Target, dihydrolipoyllysine-residue acyltransferase component of the branched-chain alpha-ketoacid dehydrogenase complex: MRGFDEDMAQQNEKTFHLPDLGEGLVEATVLEWLAGPGERVERNGPLVEVETTKSAAEIPSPHAGVVRRLHAEEGDVVEVGAPLVTFEVEAEEDGAGIVGTVPAGEPPRRRVRLTPPEDD
Binder, starting design: SNMAREYARITEKYLKLVRKQLEKMGRPLRFVYEMRRLVEENINDEEVADYLREMAREKLRELMAQQ

Backbone model:
């Protein structure tokens, strides 16, 4: 029974891993979580501030959704590629059931470069 | 540039974490108090502020490695 595709169990769950920070950096210290479990975030909204030996950086959220779990605490050192946060993301295939097909003036997709940085 | 104040801001974040770790380990907070004094005394000196930030970061890493 393949009908459990809309079960919401974990189909909308994604884990974001600490991305490549450049400059040969292989880890970062979590300075501050800017969103916590149960909190809703926007794509590119504030998520976490980290620091490396070279600089501090704010890493924005790759998804809109609800933070489900943080995999590191403030003060932890996290390696590039290690899990940072798991989200409950919202399904992306809209545009079809939306009443009124809202933005008639916004051609949706053609050059949509929403490349979610799902696994770097 | 306002880099000295940015370094001080980051240092305060590290010092909060150092304090938390020292309290968890039951250790004295003298490092935190002395560092806060130095941050205040040097708020406009970019080179000193950067040095203090590195000191606070290294202290945190030292404490976390002792867990």

The target chain, which may be a single domain of the full protein, includes K54, the lysine that carries the lipoyl group in the working enzyme. The binder is a small protein of three helices, and it meets the target mainly through helices 1 and 3. The site is strongly acidic: E27, E32, E49 and E51 lie in strands, while E73 and E74 lie in a loop beside G75 and D76. Among them are a few small or greasy residues, L31, S55 and A56, and the positive charge of K54.

In the starting model, the binder answered that acidity with basic side chains. On helix 1, R9 paired with the target's E49, and K13 paired with E32 and E49 while resting on L31. Y14 lay against L31 and E51 and hydrogen-bonded to E51, I10 covered A56, and L17 sat against E74. From helix 3, R53 paired with E51 and R61 with E27. All structures and outcomes here are computed, not measured, and the predicted effects on binding may be mistaken.

The first step combined three edits to the starting design, Y14H on helix 1 with R57Y and L60A on helix 3. Together they were predicted to impair binding by a large margin, so the starting design remained the running best. Y14 had held the target's L31 and E51, whereas R57 and L60 had only grazed it. The variant's own pose was too uncertain to read. Losing the larger phenol ring of Y14 may have contributed, but the three effects cannot be separated.

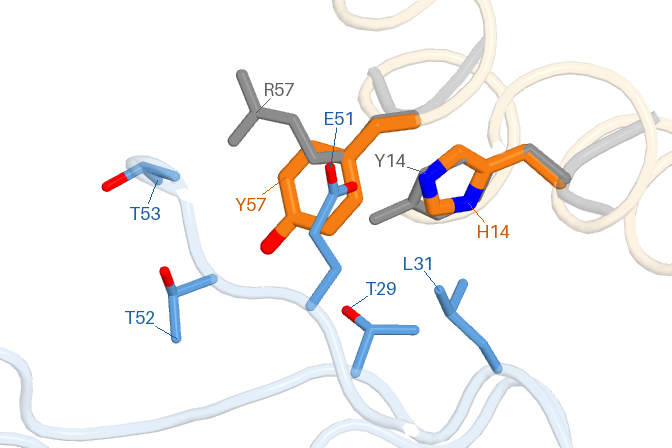
Y14H and R57Y near the target's L31 and E51, with the old side chains gray, the new ones orange and the target's residues blue. Dashes in these pictures mark polar contacts in a single prediction; the description keeps to bonds found in a majority of the models.

The next step made one edit, M64N, near the end of helix 3. It came out level with the running best in the prediction and was not carried forward. M64 had touched the target's G75 and D76 only lightly; N64 formed a hydrogen bond to the backbone of G75, and the whole pose shifted. One polar contact perhaps offered too little to change the balance.

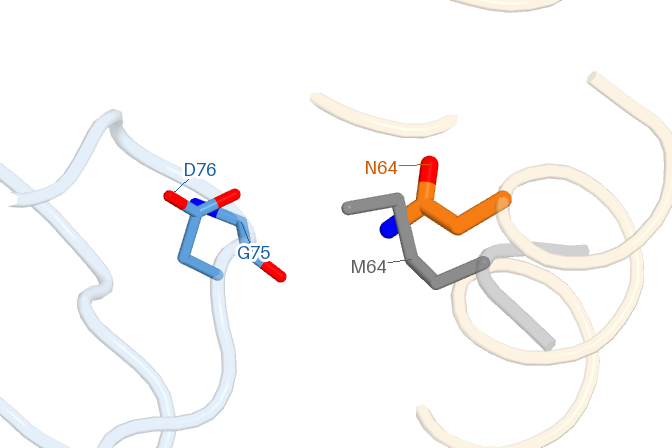
M64N beside the target's G75 and D76.

L17E, in the middle of helix 1, was then tried alone. It was computed to be highly unfavorable, and the running best stood. L17 had rested against the target's E74. No trustworthy pose emerged for the variant, but a likely reason is charge: the edit puts an acid where the target already has one.

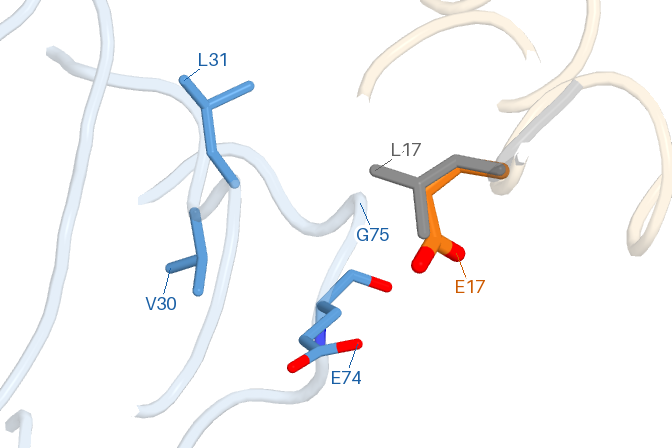
L17E near the target's V30, L31 and E74, with the variant laid onto the earlier pose.

The following step paired R9L with K13N, both on helix 1. The pair came out behind in the prediction, and neither edit was kept. Before the change, R9 had paired with the target's E49, and K13 with both E32 and E49. The new contacts could not be modelled reliably, but both edits removed a positive charge facing acids, which plausibly explains the loss without showing which mattered more.

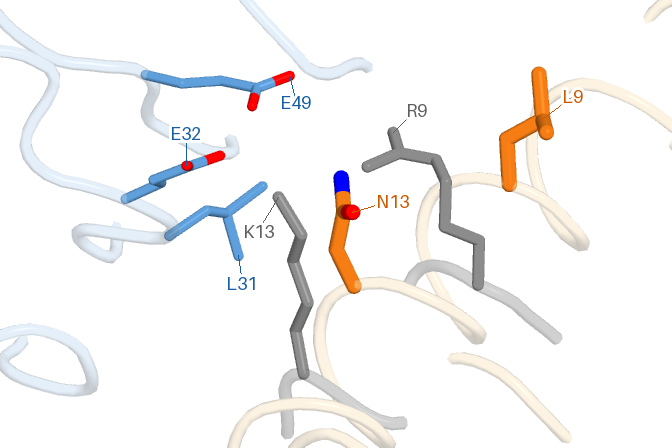
R9L and K13N facing the target's L31, E32 and E49.

R9Y on helix 1 was next combined with M64K on helix 3. The pair was predicted to stabilize the complex greatly and became the running best. Y9 gave up the salt bridge to the target's E49 but hydrogen-bonded to it and lay against E49 and A56. K64 paired with E73 and D76 and covered G75, where M64 had made only light contact. The pose also shifted: E6 now hydrogen-bonded to the backbone of A56, K20 paired with E74, and R61 lost its salt bridge to E27. An aromatic ring over A56 and a new positive charge among acids both suit the site, though this step could not divide the credit.

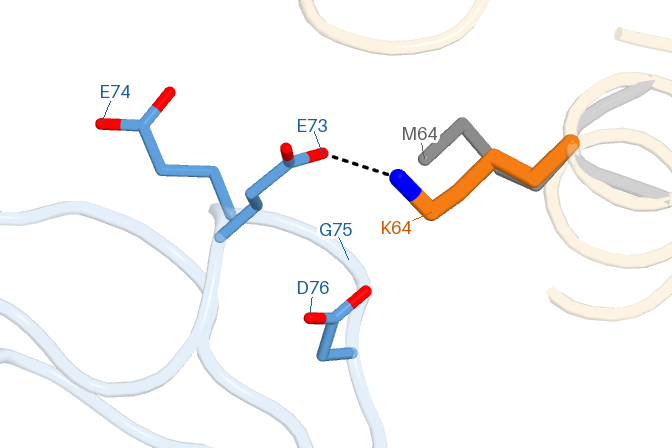
M64K beside the target's E73, G75 and D76, with the old binder laid onto the new pose.

Two neighbors on helix 1 changed in the next step, Y7D and Y9H. Together they were predicted to destabilize the complex severely, so Y7 and Y9 stayed. D7 exchanged packing on the target's K54 for a salt bridge with it, but H9 held nothing steadily, and the contacts of Y9 with E49 and A56 were gone. R61 regained its pairing with E27. The smaller ring of H9 may not have filled the place of Y9, though Y7D could also have done harm.

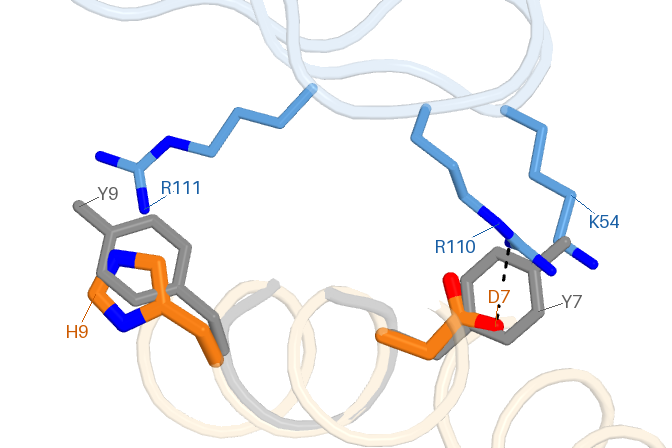
Y7D and Y9H near the target's K54 and R111, with the old binder laid onto the new pose.

R57Q on helix 3 was made by itself. It was predicted to impair binding, and R57 was retained. R57 had only skimmed the target's E51, and Q57 skimmed T29 and E51. The loss of a positive charge near E51 is a possible cause, but contacts this slight explain little.

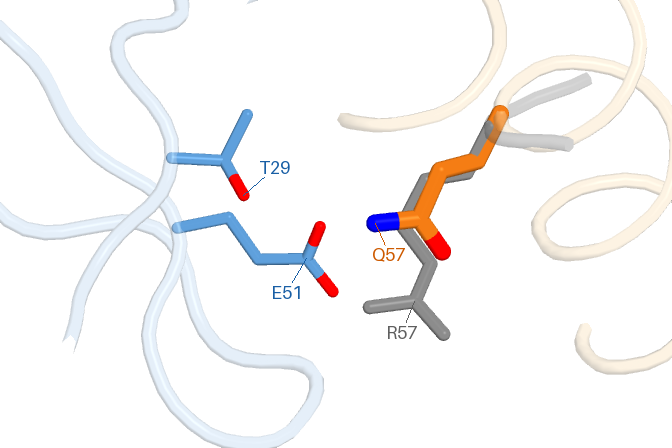
R57Q near the target's T29 and E51.

Next came K64G, again a single edit on helix 3. It was computed to be unfavorable, and K64 remained in the running best. K64 had paired with the target's E73 and D76 and lain over G75; G64 kept no lasting contact. Because nothing else was edited, this step ties part of the predicted strength to the K64 side chain, probably through its charge.

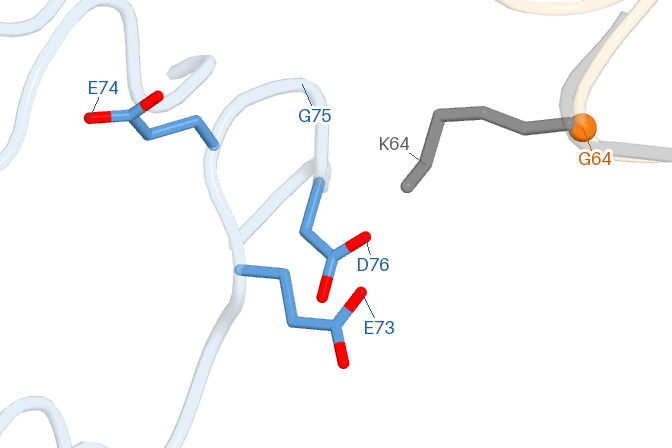
K64G beside the target's E73, G75 and D76.

L38E placed an acid on helix 2, away from the interface. It was predicted to improve binding, and the design carrying it became the running best. Neither L38 nor E38 held any target residue, so the contacts do not explain the gain.

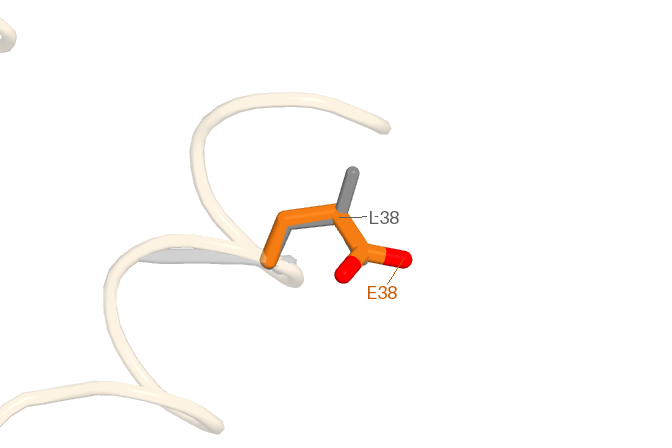
L38E on helix 2, with no target residue close enough to be drawn.

Three arginines entered helix 1 together in the following step: E6R, Y9R and Q21R. The set came out far behind in the prediction and was dropped. E6 lost its hydrogen bond to the backbone of the target's A56, Y9 lost its hold on E49 and A56, and neither replacement found a steady partner. R21 merely brushed E73, and I10 no longer lay against K54. Positive charge alone apparently did not replace the specific contacts of E6 and Y9, although their shares remain mixed.

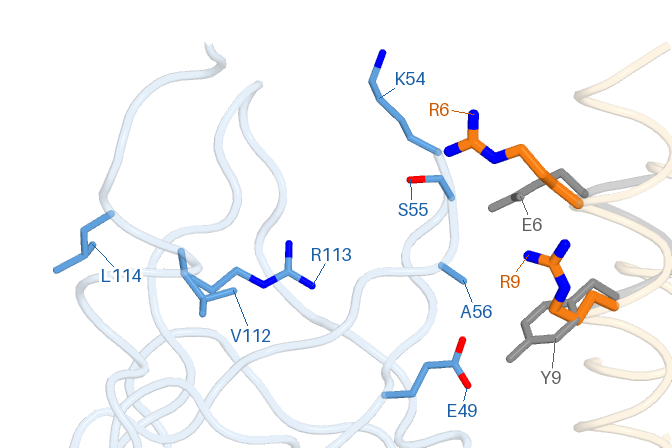
E6R and Y9R near the target's E49, K54, S55 and A56.

E6M, K13Y and K20R, also on helix 1, were then made together. They were predicted to impair binding strongly, and none was kept. M6 only skimmed the target's K54 and A56, without the earlier hydrogen bond. Y13 still covered L31 and hydrogen-bonded to E32, but the salt bridges of K13 to E32 and E49 were gone; R20 preserved the pairing with E74. K16 gained a salt bridge to E32 as the pose moved. The lost charge at position 13 is one plausible cause, not isolated from E6M.

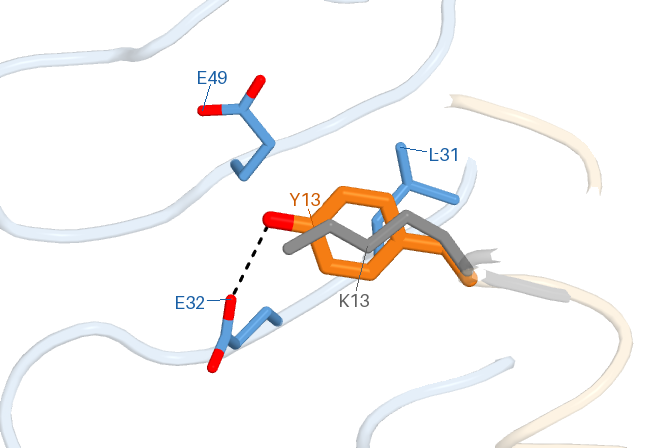
K13Y facing the target's L31, E32 and E49.

The next step joined Y14R on helix 1 to D50E on helix 3. This combination was computed to be very unfavorable, leaving the running best unchanged. Y14 had lain against the target's T29, L31 and E51 and hydrogen-bonded to E51, while D50 had paired with K54. The variant gave no dependable pose. Arginine could in principle pair with E51, but it lacks the aromatic ring that covered L31, which may have counted against it.

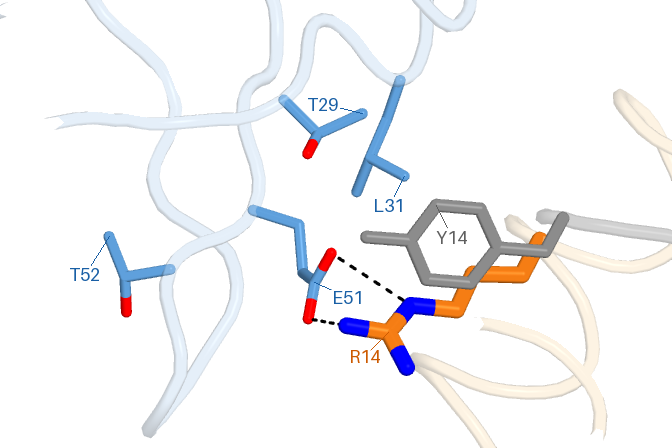
Y14R near the target's T29, L31 and E51.

A8R and I10V, two more helix 1 edits, were tested as a pair. They made essentially no difference to the prediction and were not adopted. Residue 8 had no steady target contact before or after. V10 gave up packing on the target's K54 but kept E51, S55 and A56, so a slightly smaller greasy side chain seems to have served nearly as well.

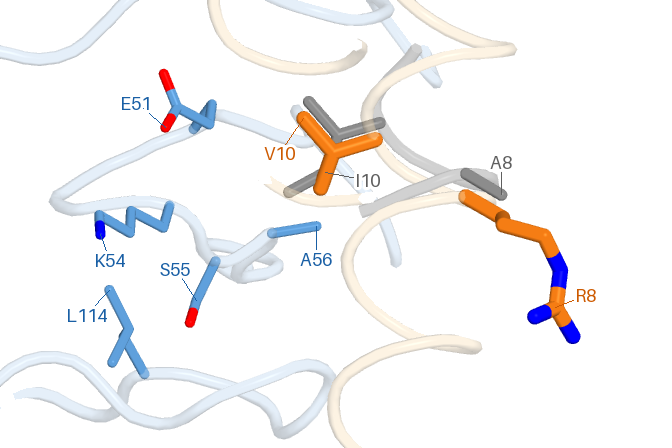
A8R and I10V near the target's E51, K54, S55 and A56.

On helix 2, R30D was tried alone. It was predicted to stabilize the complex further, and D30 was carried forward into the running best. Neither R30 nor D30 held the target, so the interface offers no reason for the improvement.

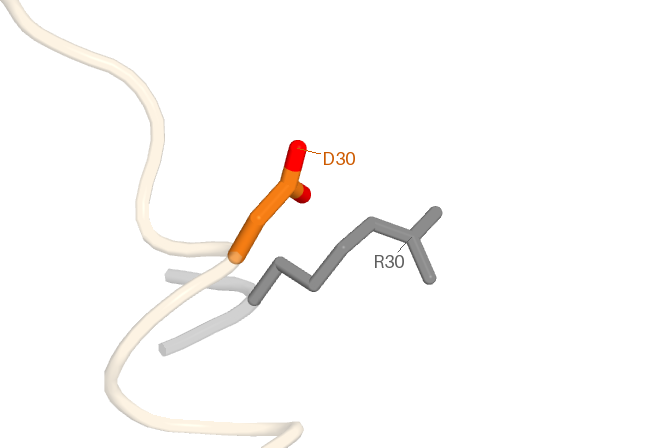
R30D on helix 2, with no target residue close enough to be drawn.

R5Y, Y9T and K20L followed, all on helix 1. Together they were predicted to destabilize the complex by a wide margin and were rejected. Y5, like R5, made no steady contact. T9 barely reached the target's R111, where Y9 had engaged E49, A56 and R111, and L20 lost the salt bridge to E74. R61 gained contacts with E27 and V77, but these did not offset the rest. Lost ring surface at position 9 and lost charge at position 20 are both plausible causes.

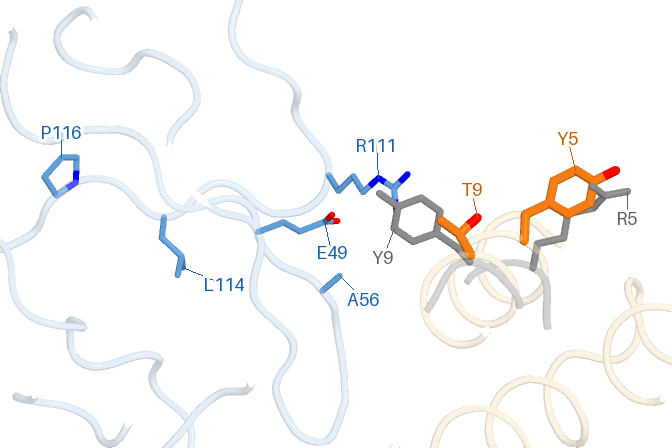
R5Y and Y9T near the target's E49, A56 and R111.

M3E on helix 1 was then combined with V48F and L60I on helix 3. The trio came out ahead in the prediction and became the running best. Positions 3 and 48 made no steady target contact before or after, and I60 grazed the target's G75 just as L60 had. The interface therefore neither explains the gain nor shows which edit produced it.

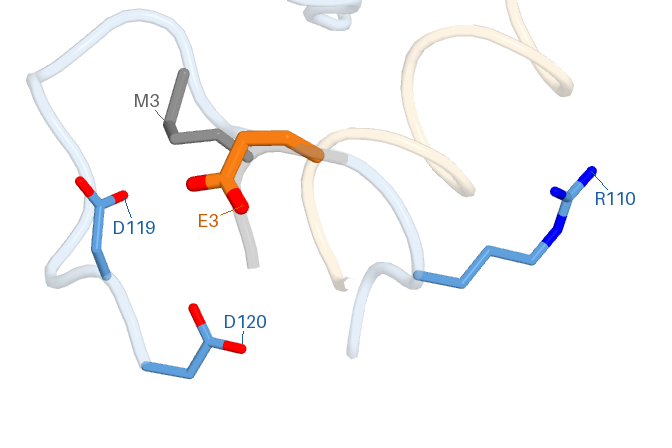
M3E near the target's R110, D119 and D120.

N2P, Y9R and I60L were made together against that design. They were predicted to impair binding greatly, so all three were discarded. R9 paired with the target's E49 but no longer lay against A56; E6 also lost its contacts with S55 and A56, and I10 lost K54. L60 covered G75 more fully, without rescuing the result. A salt bridge alone may not replace the aromatic surface of Y9, though N2P could have contributed.

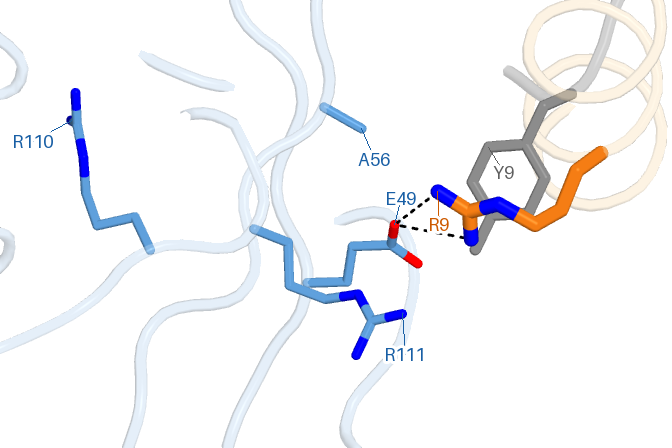
Y9R near the target's E49, A56 and R111.

N2D, near the start of helix 1, was made alone. It was predicted to leave binding about the same, and N2 was kept. Neither side chain held the target steadily, which fits the lack of effect.

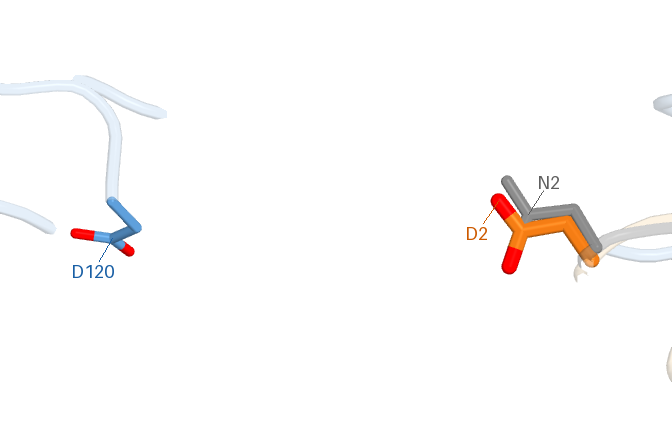
N2D near the target's D120.

The overall best was therefore the design formed by R9Y and M64K, then L38E, then R30D, then M3E, V48F and L60I, and it was predicted to bind far better than the starting design: SNEAREYAYITEKYLKLVRKQLEKMGRPLDFVYEMRREVEENINDEEFADYLREMAREKIRELKAQQ

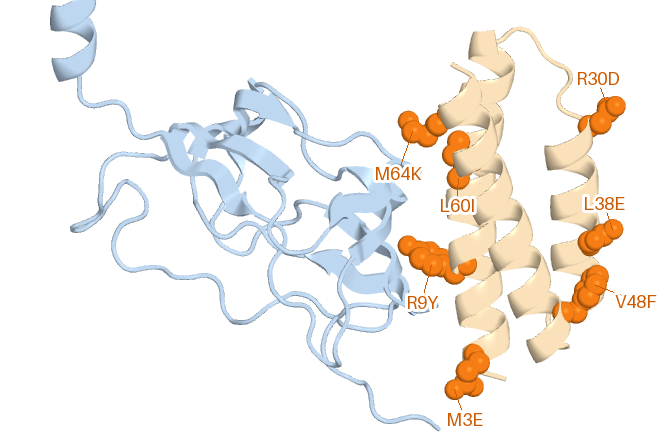
The whole complex, with the target pale blue, the binder pale orange and the side chains that differ from the start shown as orange spheres.

For this target, the predictions favor a helix 1 that combines aromatic surface with well-placed positive charge. Position 9 favors tyrosine, which can cover the target's A56 and hydrogen-bond to E49; histidine, arginine and threonine all accompanied large predicted losses, though always beside other edits. Position 14 also favors tyrosine, against L31 and E51, with the same caution. Position 13 favors lysine, able to reach E32 and E49, and position 17 favors leucine, since an acid there, facing E74, was predicted to be very harmful on its own.

At position 64, lysine suits the acidic loop around E73 and D76. Asparagine brought no predicted gain over methionine, and removing the lysine side chain was predicted to weaken binding. A basic residue at position 20 can pair with E74, while E6 and D50 engage the backbone of A56 and the charge of K54; the value of these three was never isolated. Position 10 needs a greasy side chain, and valine appeared nearly equivalent to isoleucine.

The predictions advise against placing acids opposite the target's acids, and against trading a side chain that both packs and bonds for one that offers charge alone. R57 is also worth keeping, although its slight contacts do not show why. Finally, L38E and R30D were each predicted to help without touching the target, so positions outside the interface deserve testing, but their benefit should not be read as a rule about contact chemistry.